The target was an HK97 gp10 family phage protein from a Thermoprotei archaeon.

Target sequence: MIKLYRKLGRIALKEFSDIVVDVEYREDRLRIHIVDGSFLDVWFSLTIKGKYAYHWERRFINGTVYRWDNARHEKWRSIGTYPHHFHEGTREKVKPFYAAKSPEDNFRKVLKYIRNYLSSRK

Starting minibinder sequence: ERLRRIYREYAEDYAEDAYDRAPEGEDPETIIARAVRRFLRENPDAAAFYTEAEVERIIRERLAEVARR

Structure prediction before any mutation:
């Protein structure tokens, strides 16, 4: 797991240097520090293959939070990409997440979302 | 007020994360204790708004909600 987090950290620093100011390797997750003062937490299960969460925390900035995960909850069964889903802006607003085959490509999708979000704002 | 709401929502997130990460069949009290410990360690400024007992109550209530799903 640590090797995957290191690889993702290198992707963030090399390919997303316009929005990433630092990476932090915590015991149980990877934290990406974003230029606006927000952070993205990345977590992969050690016991359930393919289980993940990407959590973009902005509540201290403007009251919003974004989360991409595949936790199996009955509430999200109707989402066309179940169990993959995306909480956009609030925990309650849930959309499909068309997950890529690799964790690296999912990570790029998430960072591209953040890049696009920040570039369309002042 | 705003920070109080944010830290409450954080504690709820820690409860859900602990539930989602837990081994199948793990004792709920162990899950709660782990979530509380992680929250307090990682969010020391929350002490301005919540006691440890209040954090535990928030986490316990949220975990019960998640477990009903």
């Amino acid at each position: 797991m640590i090797k995957l987090y290191r690889k993702l950290g290198r992707i963030a620093l090399k390919e997303f240097s316009d929005i990433v100011v630092d990476v932090e390797y915590r015991e149980d997750r990877l934290r990406i520090h974003i230029v606006d003062g927000s952070f993205l937490d990345v977590w992969f299960s050690l016991t359930i293959k393919g289980k993940y969460a990407y959590h973009w925390e902005r509540r201290f900035i403007n009251g919003t939070v974004y989360r991409w995960d595949n936790a199996r909850h009955e509430k999200w069964r109707s989402i066309g990409t179940y169990p993959h889903h995306f909480h956009e802006g609030t925990r309650e607003k849930v959309k499909p997440f068309y997950a890529a085959k690799s964790p690296e490509d999912n990570f790029r999708k998430v960072l591209k979302y953040i890049r696009n979000y920040l570039s369309s704002r002042k | 007020e705003r920070l109080r709401r944010i830290y409450r929502e954080y504690a709820e997130d820690y409860a859900e994360d602990a539930y989602d990460r837990a081994p199948e069949g793990e004792d709920p009290e162990t899950i709660i204790a782990r979530a509380v410990r992680r929250f307090l360690r990682e969010n020391p400024d929350a002490a301005a708004f919540y006691t440890e007992a209040e954090v535990e109550r928030i986490i316990r209530e949220r975990l019960a909600e998640v477990a009903r799903r």

All structures and effects described here were predicted by a model, and none was tested experimentally.

The first trial, R2H, was predicted to be harmless. In the binder's first helix, R2 had hydrogen-bonded to the backbone of target residues R59 and F60, whereas the shorter histidine only grazed R59. Those bonds appeared dispensable, and the starting design remained the incumbent, the best design so far.

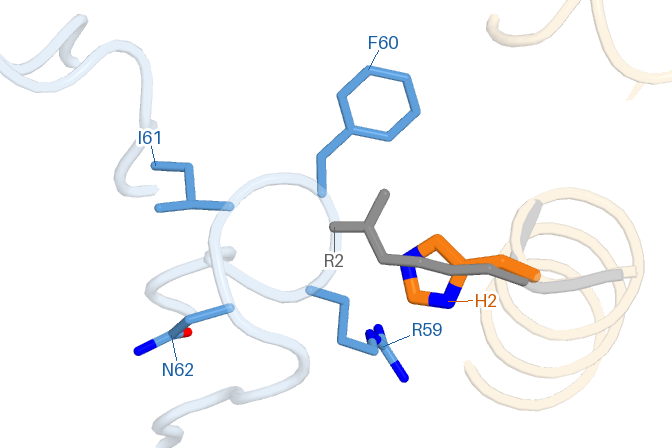
R2H beside target R59 and F60, with the old side chain in gray, the new one in orange and target residues in blue. The close-ups each come from a single predicted structure, whose polar contacts are dashed; the text follows the consensus of the predictions, so the two can differ.

Trial 2, R21L, was expected to reduce affinity. Further along the same helix, R21 had formed a salt bridge with the target's D28 and rested against its W43. Leucine is hydrophobic but cannot pair with an acid, which may have mattered. The mutant could not be placed reliably on the target, so the explanation stayed tentative, and arginine was retained.

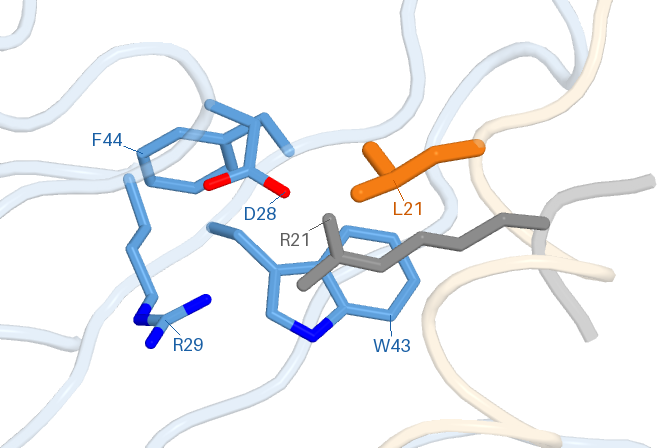
R21L with target D28 and W43.

E9G, in trial 3, brought no predicted change. Glycine gave up the glutamate's packing and salt bridge with target R59, and binder E42 lost its bridge to target R29. Meanwhile, binder D17 gained a hydrogen bond and packing with target W43, and binder R21 made a backbone hydrogen bond to target T47. These shifts may have balanced out, and the incumbent stood.

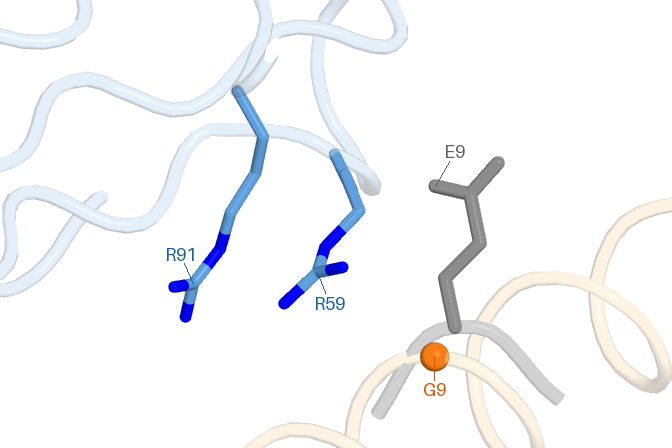
E9G near target R59 and R91.

Trial 4 tested R21G, a predicted loss. With no side chain, position 21 lost its bridge to target D28 and merely skimmed W43, S45 and T47. Binder R2 also lost its bond to target R59, and a new bridge from binder R41 to target E27 apparently did not compensate. Together with the leucine result, this suggested that arginine's reach and polar tip were useful, and R21 stayed.

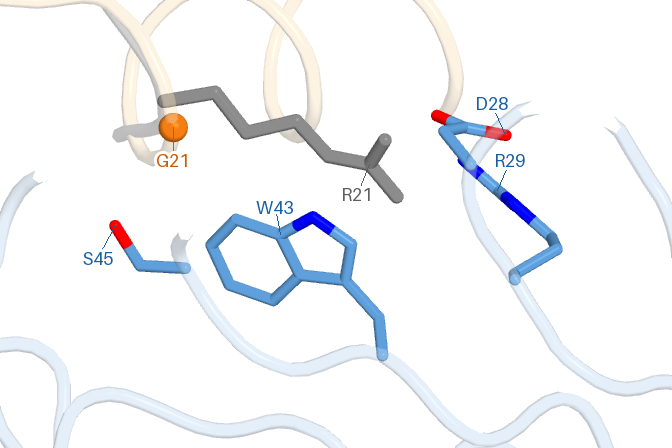
R21G with target D28, W43 and S45.

In trial 5, E42R was predicted to be harmful. On the binder's second helix, E42 had paired with target R29 while lying close to the acidic D28. Arginine bridged to D28 instead, but brought positive charge near target R26 and R29, and binder R38 lost its own bridge to D28. The reversal probably traded one partner for another while adding repulsion, so it was dropped.

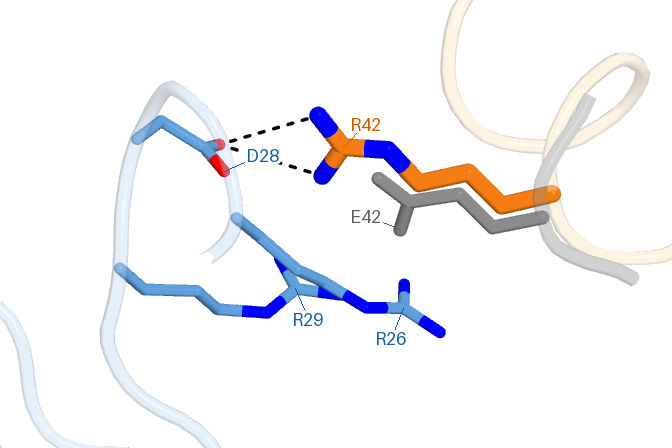
E42R among target R26, D28 and R29.

V66I, in trial 6, was expected to leave affinity unchanged. This valine in the binder's fourth helix only brushed target H73, and isoleucine made no lasting contact. Elsewhere, binder D17 and D20 settled against target W43 while binder Y10 lost its packing with F60. Position 66 seemed peripheral, and valine was kept.

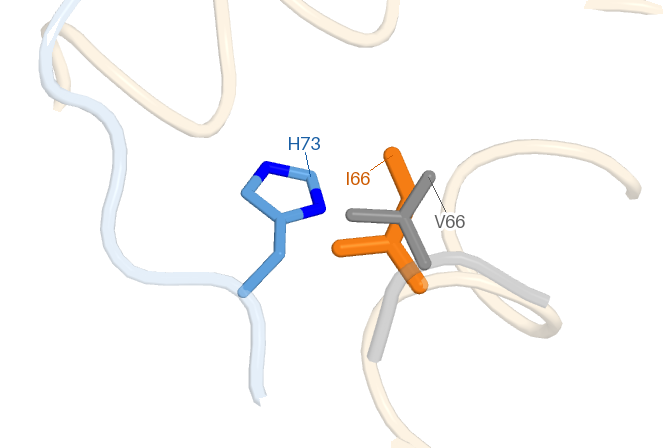
V66I near target H73.

Trial 7, R38V, was predicted to be harmless. In the second helix, R38 had been attracted to target D28 but also sat near the positive R29. Valine hardly reached D28, plausibly removing attraction and repulsion together. Binder Y14, D17 and R21 picked up contacts with target R29, W43 and T47, respectively, yet the mutant did not displace the incumbent.

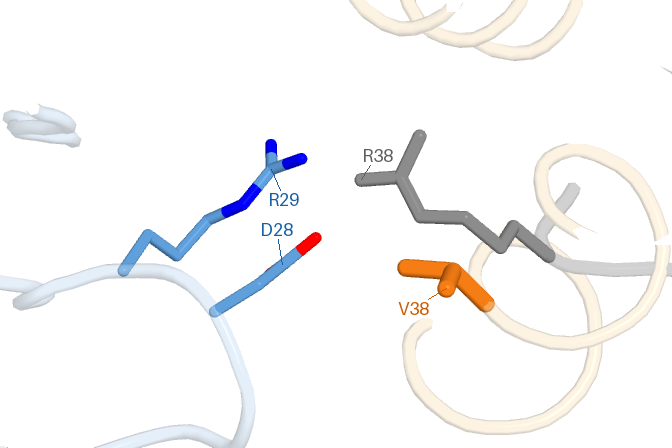
R38V with target D28 and R29.

E12P, in trial 8, gave a predicted loss. The glutamate had formed a salt bridge with target R91. Proline removes that charge and, lacking a backbone amide hydrogen, tends to disrupt a helix such as the binder's first. No trustworthy binding arrangement emerged, so neither cause could be established, and the mutation was discarded.

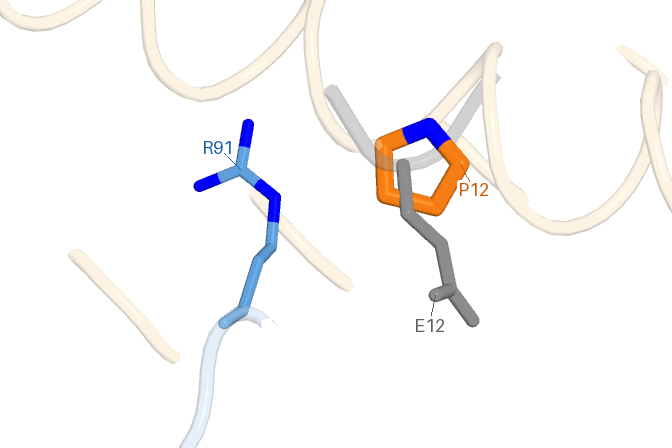
E12P beside target R91.

In trial 9, R69Q was expected to enhance affinity by a large margin. The binder's C-terminal arginine had placed a positive charge close to target K75. Neutral glutamine made only glancing contact with target E74 and K75, so the benefit probably came from relieving repulsion rather than from any new bond. The R69Q design became the incumbent.

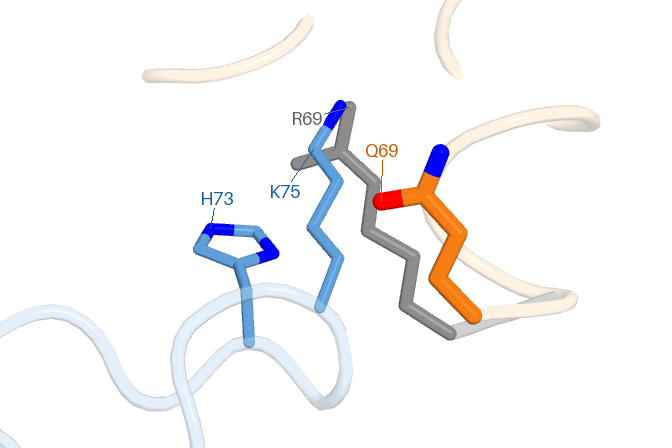
R69Q near target H73 and K75.

Trial 10, R21K, produced a large predicted loss. In the new incumbent, R21 lay against target W43 and near the like charge of target R67. Lysine kept the W43 contact and avoided R67, so the contacts did not explain the outcome. Arginine's flat guanidinium group, which can stack on aromatic rings and donate several hydrogen bonds, might offer something that leucine, glycine and lysine all lacked. R21 was kept.

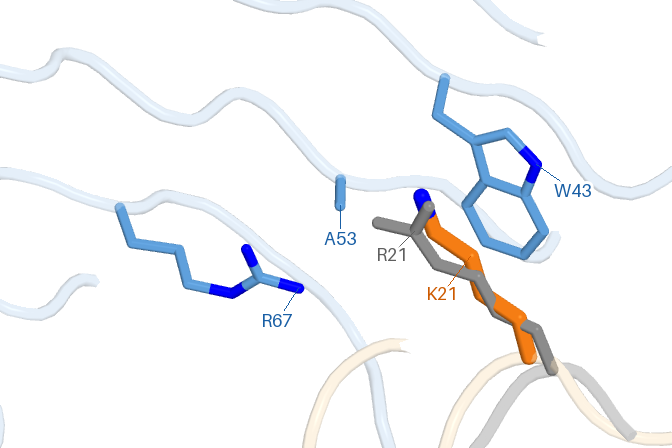
R21K with target W43 and R67.

Trial 11 introduced D17N, which was predicted to be harmless. The first-helix aspartate's salt bridge to target R67 became a hydrogen bond from asparagine, and binder R38 no longer sat near target R29. A polar partner for R67 seemed sufficient even without a charge, though the incumbent kept D17.

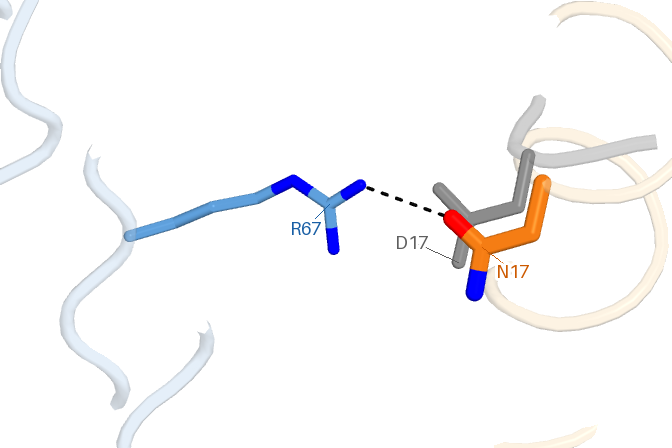
D17N beside target R67.

R62L, in trial 12, was expected to reduce affinity. Neither side chain at this fourth-helix position held a persistent contact with the target, and binder R21 shifted from target R67 to a seemingly favorable bridge with D28. The contacts therefore left the loss unexplained. Arginine, which may have served the binder's own fold, remained.

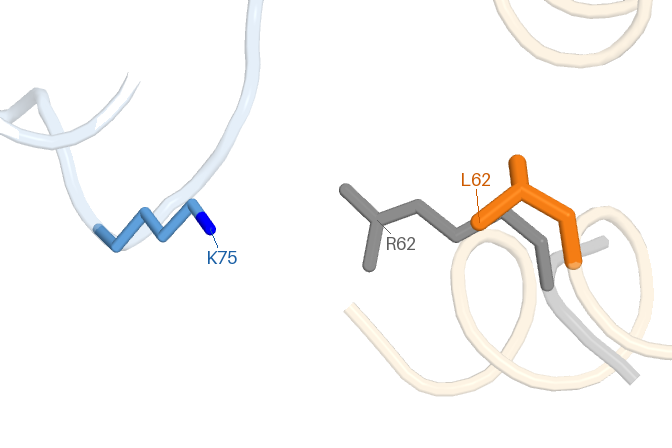
R62L with target K75.

Trial 13, Q69H, yielded no predicted gain or loss. Histidine gave up even the glutamine's faint contact with target E74 and K75. Because histidine is mostly uncharged at neutral pH, this supported the idea that the terminus mainly needed to avoid positive charge. Q69 stayed.

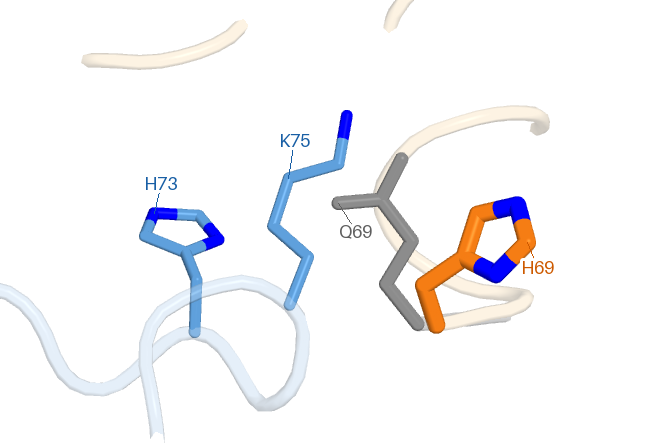
Q69H near target H73 and K75.

In trial 14, R38Y was predicted to be harmful. Tyrosine replaced the bridge to target D28 with packing against E27 and D28. Binder D17 gained contact with target W43 and binder R21 bonded to D28, but the mutation was still rejected. Since valine had been tolerated in the earlier background, the lost bridge alone was an unlikely cause. A bulky ring may have suited this acidic loop poorly.

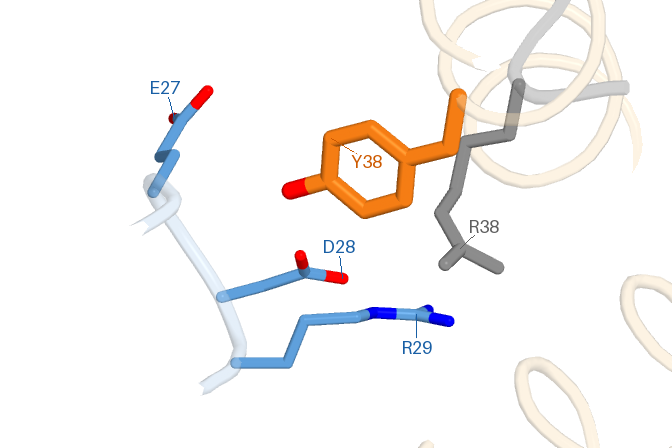
R38Y with target E27, D28 and R29.

Trial 15 tested D20S, a predicted loss. In the incumbent's first helix, D20 made a backbone hydrogen bond to target K51, nestled against A71 and hydrogen-bonded to H73. Serine kept the backbone bond and added another to K51, but no longer engaged A71 or H73. Those losses, or the missing negative charge, may have outweighed the new contacts between binder R21 and target D28. Aspartate was retained.

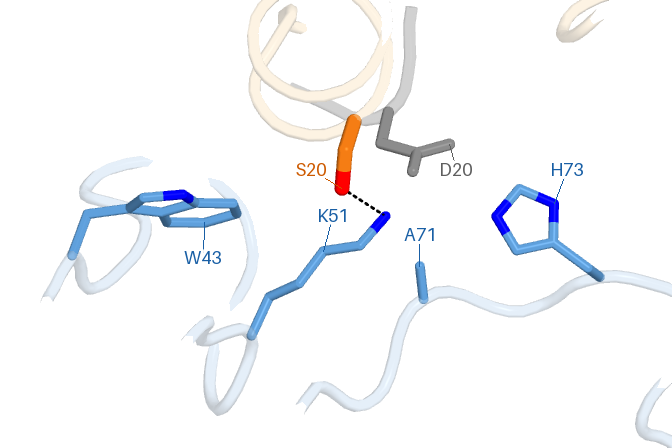
D20S among target K51, A71 and H73.

L3D, in trial 16, was expected to enhance affinity. Both leucine and aspartate lay against target F60, so the local contact did not account for the gain. Further away, binder R21 left target R67 to form a salt bridge and hydrogen bond with D28, and binder R38 moved clear of target R29. Similar R21 shifts had accompanied predicted losses, however, making them an incomplete explanation. Aspartate near a helix's N-terminus can also stabilize it by complementing the helix dipole. The R69Q/L3D design became the incumbent.

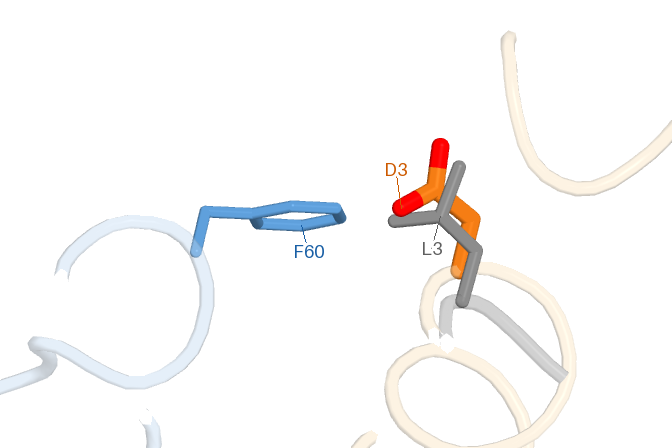
L3D beside target F60.

Trial 17, E42D, was predicted to be helpful. Glutamate had bridged to target R29 at the cost of approaching D28. The shorter aspartate paired with both target R26 and R29 and avoided that repulsion. Binder Y14 also gained packing with target R29, binder D17 a hydrogen bond to W43, and binder R38 a bridge to E27. Given the predicted loss with arginine, this position appeared to favor a well-placed negative charge, and the mutation was adopted.

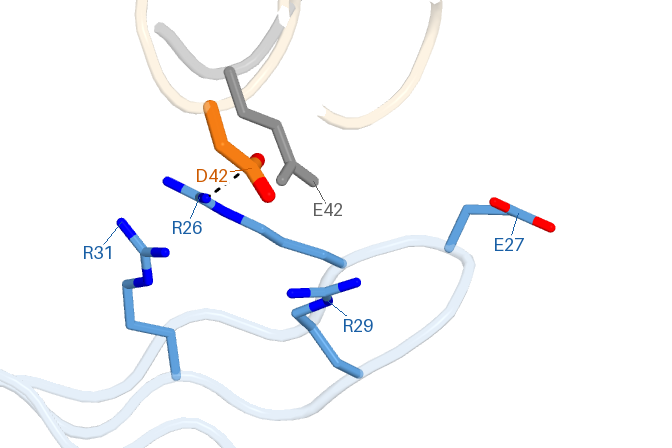
E42D with target R26, E27 and R29.

The best design overall was L3D/E42D/R69Q, with a confidently modelled interface and a large predicted gain over the start.

Final sequence: ERDRRIYREYAEDYAEDAYDRAPEGEDPETIIARAVRRFLRDNPDAAAFYTEAEVERIIRERLAEVARQ

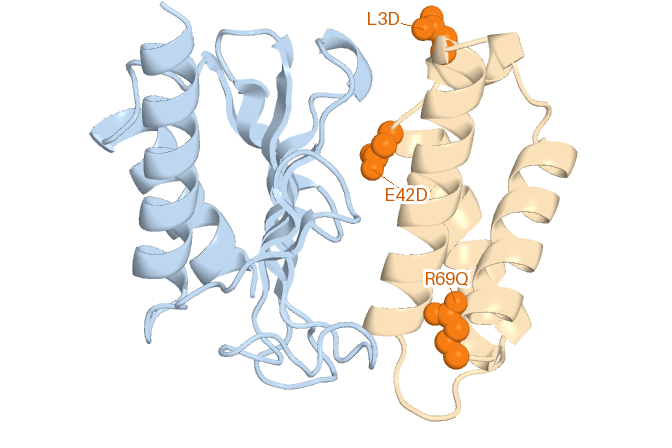
The final complex, with the target in pale blue, the binder in pale orange and the side chains changed by L3D/E42D/R69Q as orange spheres.

The predictions favored a binder whose first helix carried much of the interface. Hydrophobic and aromatic side chains at binder positions 6, 7 and 10 covered target F60, with Y10 also hydrogen-bonding to E57, while binder Y14 met target R29 and binder D13 paired with target R59 and R91. None of these positions was mutated, so their importance was inferred from structure alone. The trials favored arginine at position 21 against target W43, aspartate over serine at 20, and either aspartate or asparagine at 17, facing target R67.

On the second helix, the predictions favored a short acid at position 42 for target R26 and R29, while binder R37, R38 and R41 met the acidic E27 and D28 loop. At the binder's ends, they preferred aspartate to leucine at position 3 and a neutral polar residue at 69. They argued against positive charge at 42 or 69, a bulky ring at 38, proline at 12, leucine at 62, and every replacement tried for R21, even lysine.